# Single substitutions in a minibinder against a Methanobrevibacter nucleoside-triphosphatase

The target was a nucleoside-triphosphatase from Methanobrevibacter.

Target sequence: MNIFLTGNVQVGKSTILNRFISSHPDLKIGGFKTLTNFDENRGIYRGVYIVPATKFEVDYSKHSHVGTRTHKRDAYPENFDLRGVEILNSPGDYDLILMDEIGFMETRALKFNRRVLEIPDSDVPVIGVVKPMMKGLPLDVKNHPDTTVLEVTVENREYVYLEFCELMENEVLG

Starting minibinder sequence: PRLFRLFRDEDGRPRVRFPNGESGPAPAWAVRYLERYGPGMTAAQERAVARLLREALRARSESERLALRRRFRRVLRR

Structure prediction before any mutation:
Amino acid sequence: MNIFLTGNVQVGKSTILNRFISSHPDLKIGGFKTLTNFDENRGIYRGVYIVPATKFEVDYSKHSHVGTRTHKRDAYPENFDLRGVEILNSPGDYDLILMDEIGFMETRALKFNRRVLEIPDSDVPVIGVVKPMMKGLPLDVKNHPDTTVLEVTVENREYVYLEFCELMENEVLG
Amino acid sequence: PRLFRLFRDEDGRPRVRFPNGESGPAPAWAVRYLERYGPGMTAAQERAVARLLREALRARSESERLALRRRFRRVLRR
């Protein structure tokens, strides 16, 4: 079973996943997350970087700069196909794969999209955050037959956290 | 004779029983892996699964249960 959180920006989706992960320190977690920080090498404020799920801050590794949060909202699909695919292909005996966040920046990253769609078919459960888009990779992820989608709002986020924990503890890791 | 038998109790919770009469809770993840990958197990895989299910009865910590889950996946993975 795979579990994805969806909902509007800044309603606490990643916080729900991080809270769960922090409460289970023995989990071996693969996959990726996207972080926003200042890119001193490129001089870009609020750059978007793809990092391994175990990182708490941007590590500035080669090809990790996958986009910007300026008014133009640039995306760098080649870097998703290089660093993102490298992260997703990293060997390990993982308990979970994290995908935080699946959205529109990776739309043209064909190799990355393929890996994102292949992993939910594996024997390792996936948890993640997905944009509420009704097309492209976000739609394909949400439509996967083994995927459960939980919608998060400001009003329900504590209830969703408890439901997510119950699913993880009873059905996924159990 | 089978090396183990899976069944559900009155509350629908998964359980395992072994030929020597030992029994107890079966992990939900183990039932899912056996439903998906159990058909076509070799005799060696079946013996390894039976051993791991016995160890699961004795696991006391989350760390032990996670380690058993990883070993279980490796036994069934092709």

All structures and effects on binding described here were computed predictions rather than measurements.

(1) Arg70His was flagged for a large predicted loss of affinity relative to the starting design, which served as the reference. In helix 3 of the binder, Arg70 had formed a salt bridge with target Asp95, hydrogen-bonded to the Asp26 backbone and rested against Asp93 and the target's like-charged Lys28. The variant could not be placed reliably, but the shorter, mostly neutral histidine was unlikely to preserve the salt bridge.

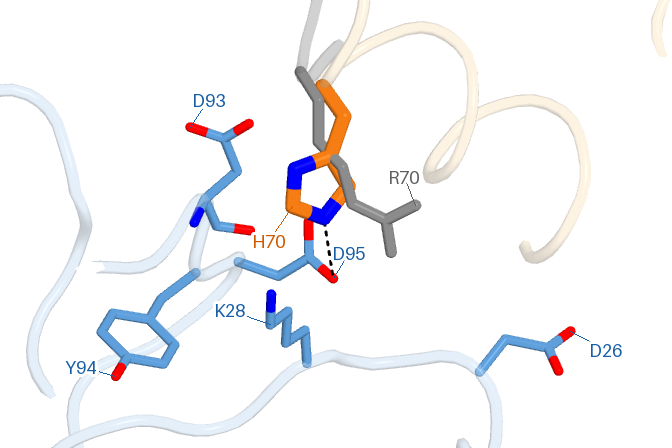
Arg70His near target Asp26, Lys28, Asp93 and Asp95, with the old side chain in gray, the new one in orange and target residues in blue. Dashes in these pictures mark polar contacts in a single prediction; the text goes by what most predictions agree on, which may be fewer bonds.

(2) In the modelled complex, the Arg74Ala variant bound less favorably than the reference. Arg74, one turn further along helix 3, had formed a salt bridge with target Asp93. No dependable pose emerged for the variant, although the inability of a methyl group to pair with a carboxylate offered a simple explanation.

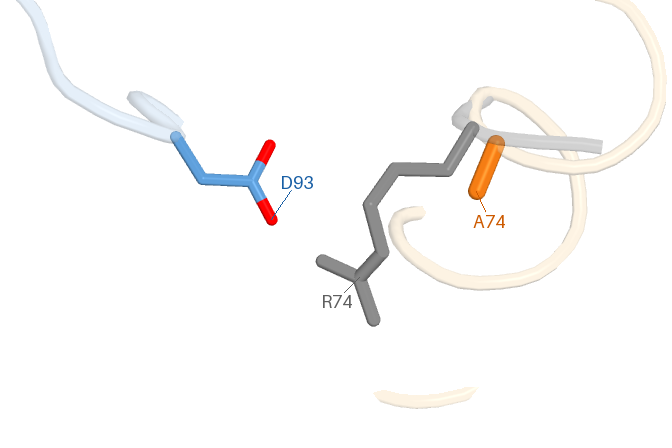
Arg74Ala beside target Asp93.

(3) Arg73Val was predicted to make a much weaker binder than the reference. From helix 3, Arg73 had linked two target loops, pairing with Asp93 and hydrogen-bonding to the Tyr94 backbone while lying against Asp123. The variant's placement was uncertain. Valine, being short, uncharged and less suited to a helix, probably could not span these loops.

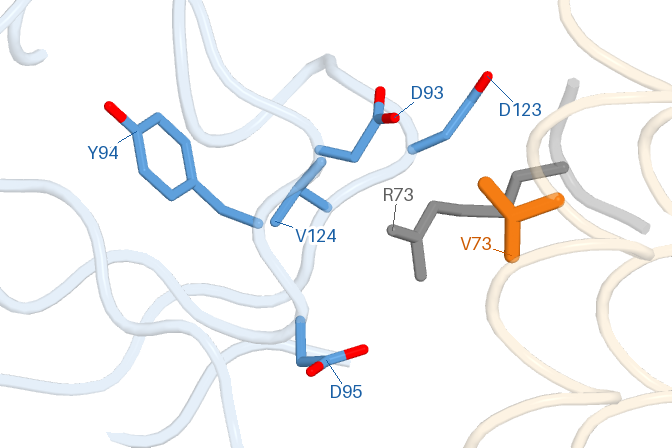
Arg73Val with target Asp93, Tyr94, Asp95, Asp123 and Val124.

(4) A possible loss of affinity was predicted for Arg74Gly. Like alanine, glycine removed the charge that had paired with target Asp93 and left the binding geometry unresolved. Glycine may also have loosened helix 3, but because helix-favoring alanine had fared similarly, the missing side chain was the likelier cause.

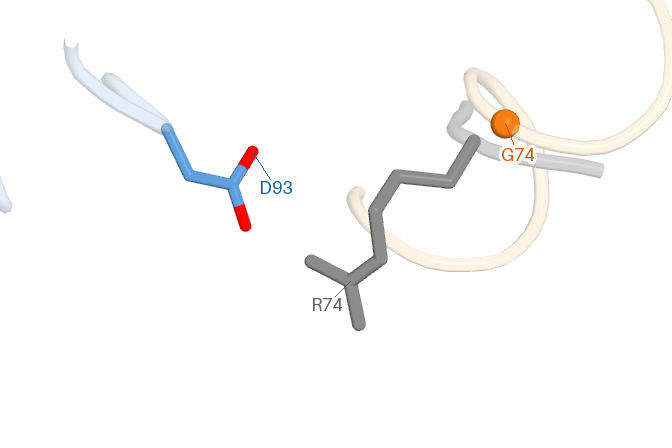
Arg74Gly beside target Asp93.

(5) When modelled with the target, the Ala28Lys variant bound more favorably than the reference. Ala28, in helix 1 of the binder, had only grazed target Asn170 and Gly174. Lysine formed a salt bridge with Glu171, and its backbone hydrogen-bonded to that of Gly174. The added charge pair plausibly secured helix 1 against the end of the target chain, and this variant became the reference.

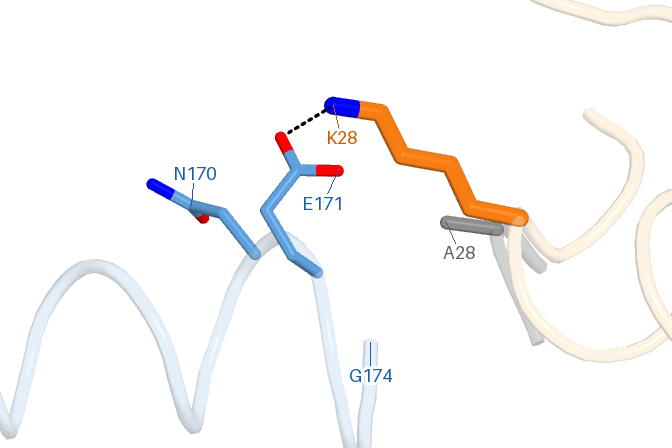
Ala28Lys with target Asn170, Glu171 and Gly174.

(6) As a variant of the new reference, Leu66Met was a far weaker binder by prediction. Leu66 in helix 3 had nestled against target Asp26 and Leu27. Methionine kept the hydrophobic character, yet gave no trustworthy arrangement of the complex. The branched shape of leucine may have mattered, although no new contacts were available to confirm this.

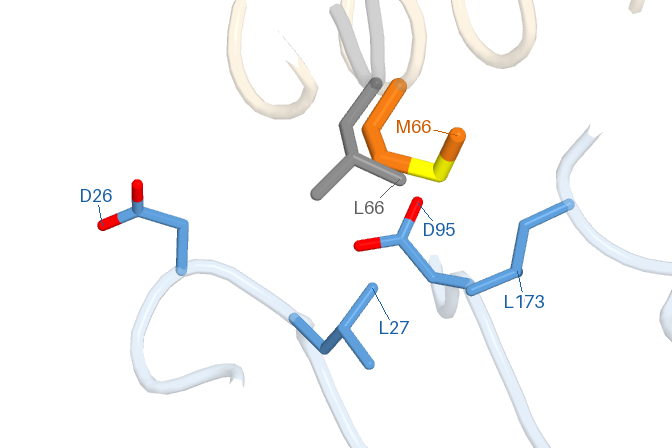
Leu66Met among target Asp26, Leu27, Asp95 and Leu173.

(7) Tyr33Leu was marked by a large predicted gain in affinity. Tyr33 in helix 1 had lain against target Asp123 and hydrogen-bonded to its backbone, whereas leucine kept only the packing. Elsewhere, however, binder Arg36 came into contact with target Ser122, Tyr37 gained a hydrogen bond to Asp123, and Arg69 gained a salt bridge with Asp95. The smaller aliphatic side chain apparently let the surrounding interface settle more closely. Tyr33Leu joined Ala28Lys in the reference.

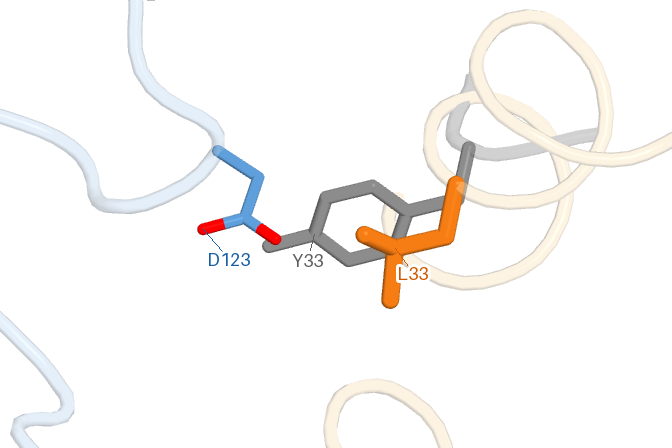
Tyr33Leu next to target Asp123.

(8) In the calculations, the Arg70Met variant bound far less favorably than the reference. Methionine offered much of the length of arginine, but neither a charge for target Asp95 nor a hydrogen-bond donor for the Asp26 backbone. Its pose could not be established, and the result suggested that a long side chain alone was insufficient here.

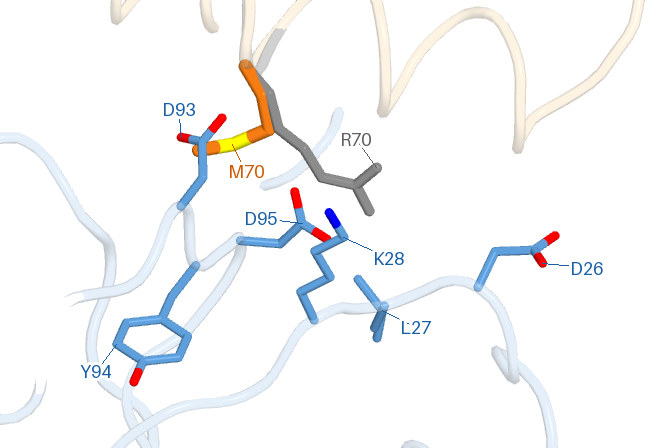
Arg70Met, with the variant superimposed on the earlier design's pose, near target Asp26, Lys28, Asp93 and Asp95.

(9) Leu33His yielded a binder expected to be much weaker than the reference. Histidine still touched target Asp123, but the contacts that had arrived with leucine disappeared: binder Arg36 against Ser122, the Tyr37 hydrogen bond to Asp123 and the Arg69 salt bridge with Asp95. Since tyrosine had also lacked them, a polar aromatic ring at position 33 seemed to hinder the fit of other residues.

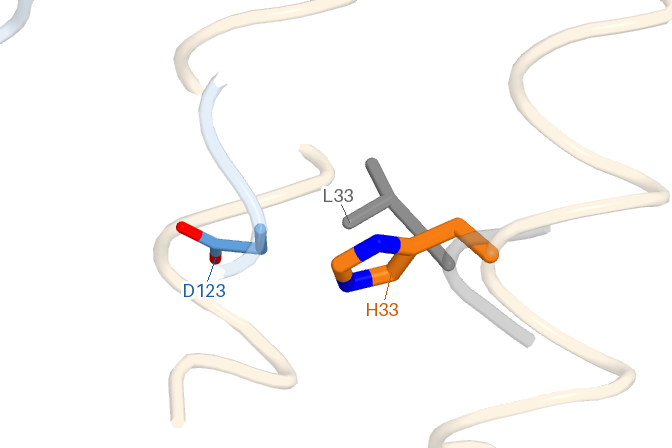
Leu33His next to target Asp123.

(10) The prediction for Tyr37Trp pointed to a loss of affinity. Tyr37 in helix 1 had both contacted and hydrogen-bonded to target Asp123; tryptophan lay against Ser122 and Asp123 without that bond. Binder Arg36 exchanged its Ser122 contact for packing and a salt bridge with Asp121, and Arg32 gained contact with Glu171. These additions apparently did not compensate for losing the tyrosine hydroxyl.

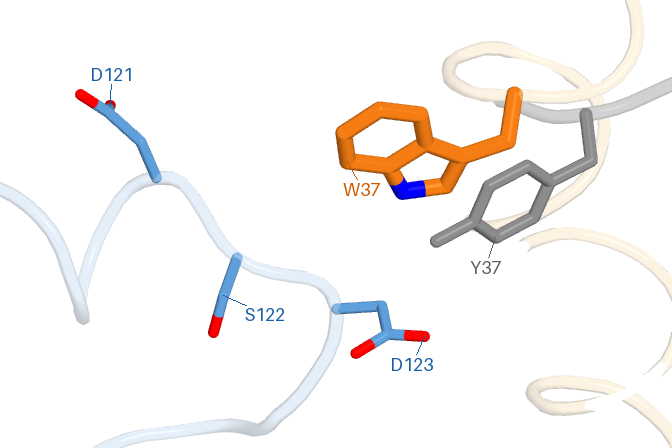
Tyr37Trp with target Asp121, Ser122 and Asp123.

(11) Modelled in complex with the target, Trp29Phe bound much less favorably than the reference. This helix 1 position kept its backbone hydrogen bond with target Gly174, but the smaller ring no longer packed against that residue. Binder Arg69 also shifted to Leu173, giving up its salt bridge and backbone hydrogen bond with Asp95. The penalty may therefore have arisen partly from this rearrangement.

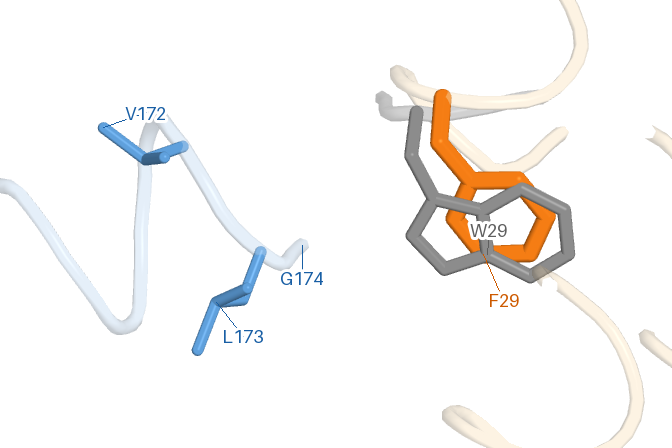
Trp29Phe with target Val172, Leu173 and Gly174.

(12) Relative to the reference, Tyr37Leu was computed to be a far weaker binder. Leucine remained against target Asp123 but could not hydrogen-bond to it, and no contacts were gained elsewhere. Together with the tryptophan variant, this suggested that the aspartate was best met by the hydroxyl-bearing ring of tyrosine.

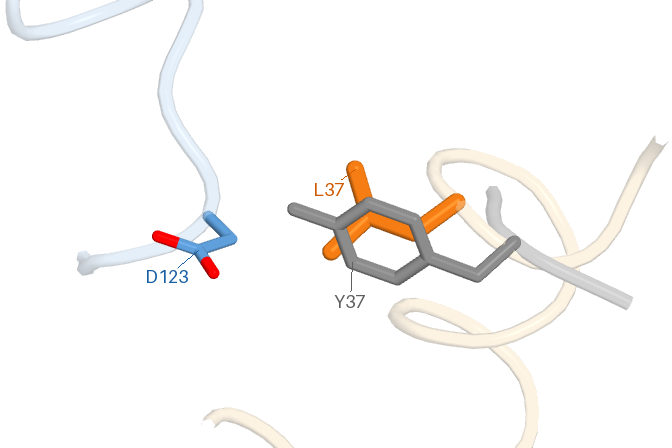
Tyr37Leu beside target Asp123.

(13) Arg70Tyr was flagged for a steep fall in predicted affinity. The variant had no reliable pose from which to read contacts. Although tyrosine could in principle donate a hydrogen bond, its rigid, neutral side chain presumably could not engage both the Asp26 backbone and the Asp95 carboxylate of the target as arginine had.

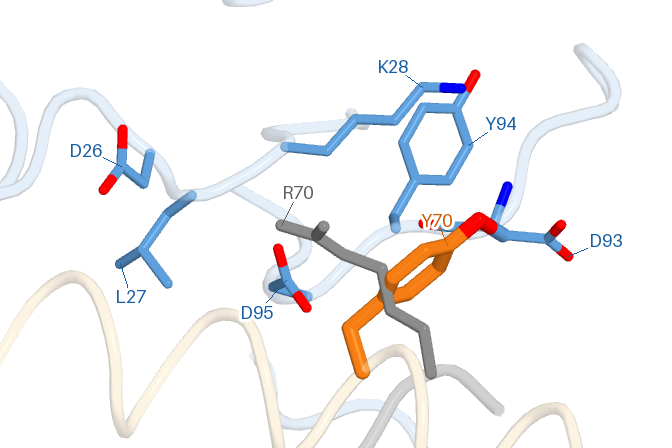
Arg70Tyr near target Asp26, Lys28, Asp93 and Asp95.

(14) Modelled again, now alongside Ala28Lys and Tyr33Leu, Arg73Val bound far less favorably than the reference. Arg73 had still connected target Asp93, Tyr94 and Asp123, and its replacement once more left the complex poorly defined. The improvements in helix 1 thus did not appear to relieve the dependence on this arginine.

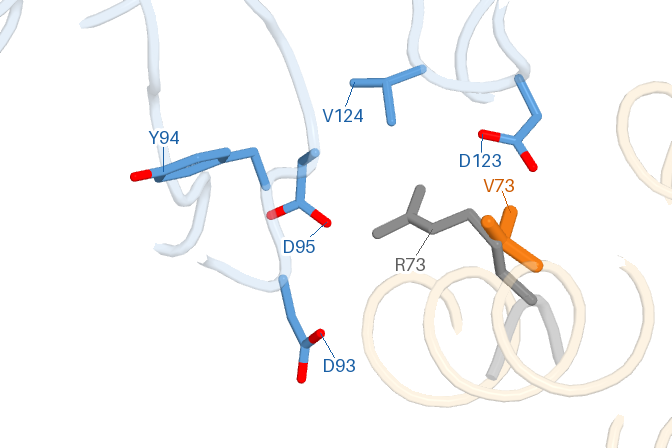
Arg73Val among target Asp93, Tyr94, Asp95, Asp123 and Val124.

(15) Glu62Phe produced a binder predicted to be stronger than the reference. Glu62 in helix 3 had touched and hydrogen-bonded to target His24, but sat near the like charge of Asp26. Phenylalanine instead packed against His24, Glu169, Leu173 and Gly174. Binder Lys28 gained packing with Glu171, as did Trp29 with Val172 and Leu173, while both lost their backbone-to-backbone bonds with Gly174 and Arg32 lost its bond to the Val172 backbone. Broader packing and relief of repulsion probably outweighed the lost hydrogen bonds, and the substitution was carried into the reference.

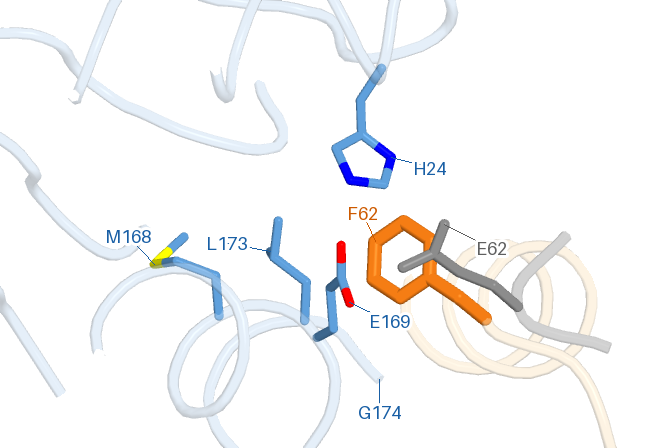
Glu62Phe, with the old binder superimposed on the new pose, among target His24, Met168, Glu169, Leu173 and Gly174.

(16) For Arg70Val, the prediction signalled a large loss of affinity. Arg70 had retained its bonds to the target's Asp26 backbone and Asp95 side chain, neither of which a valine side chain could make. As with histidine, methionine and tyrosine, the binder could not be positioned with confidence, consistent with a need for both reach and positive charge.

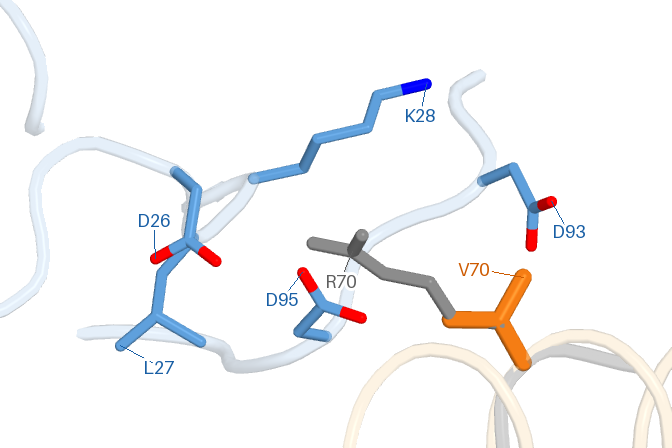
Arg70Val, with the variant superimposed on the earlier design's pose, near target Asp26, Lys28, Asp93 and Asp95.

(17) In the modelled complex, Trp29Phe, now combined with Glu62Phe, bound about as favorably as the reference. Tryptophan had covered target Val172, Leu173 and Gly174 and hydrogen-bonded to the Gly174 backbone; phenylalanine kept only the packing with Leu173 and Gly174. Binder Phe62 contacted those same two residues, which may explain why a previously costly substitution was now tolerated. The reference retained Trp29.

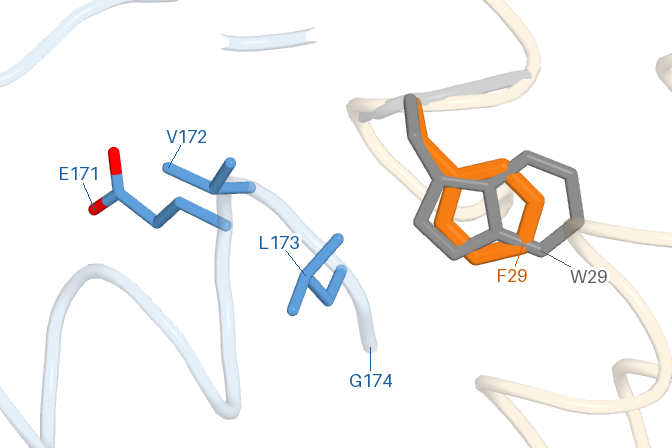
Trp29Phe with target Glu171, Val172, Leu173 and Gly174.

The best design overall combined Ala28Lys, Tyr33Leu and Glu62Phe. Its interface was modelled with confidence, and it was predicted to bind far more favorably than the starting design.

Final sequence: PRLFRLFRDEDGRPRVRFPNGESGPAPKWAVRLLERYGPGMTAAQERAVARLLREALRARSFSERLALRRRFRRVLRR

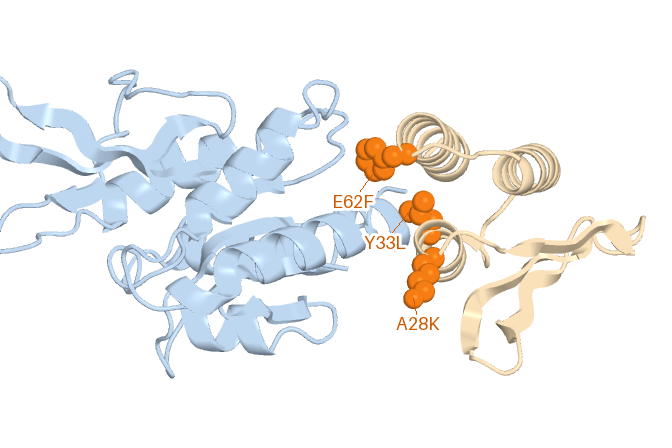
The whole final complex, with the target in pale blue, the binder in pale orange and the side chains that differ from the start as orange spheres.

Taken together, the predictions favored a binder that met the target's acidic loops with arginines from helix 3: Arg70 for Asp95 and the Asp26 backbone, Arg73 for Asp93 and Asp123, and Arg74 for Asp93. Every replacement tried at these positions was unfavorable, most severely at 70 and 73. Binder Arg77 also paired with Asp93 but was not varied. In helix 1, the models preferred lysine at 28 opposite target Glu171, and aliphatic leucine at 33 with hydrogen-bonding tyrosine at 37 against Asp123.

Around the target's terminal Leu173 and Gly174, the predictions favored hydrophobic packing from phenylalanine at 62, leucine at 66 and an aromatic ring at 29, where tryptophan was the safer choice because phenylalanine matched it only alongside Phe62. They argued against removing the charge at 70, 73 or 74, placing an acidic residue at 62 near target Asp26, using a polar ring at 33 or methionine at 66, and giving up the hydroxyl at 37.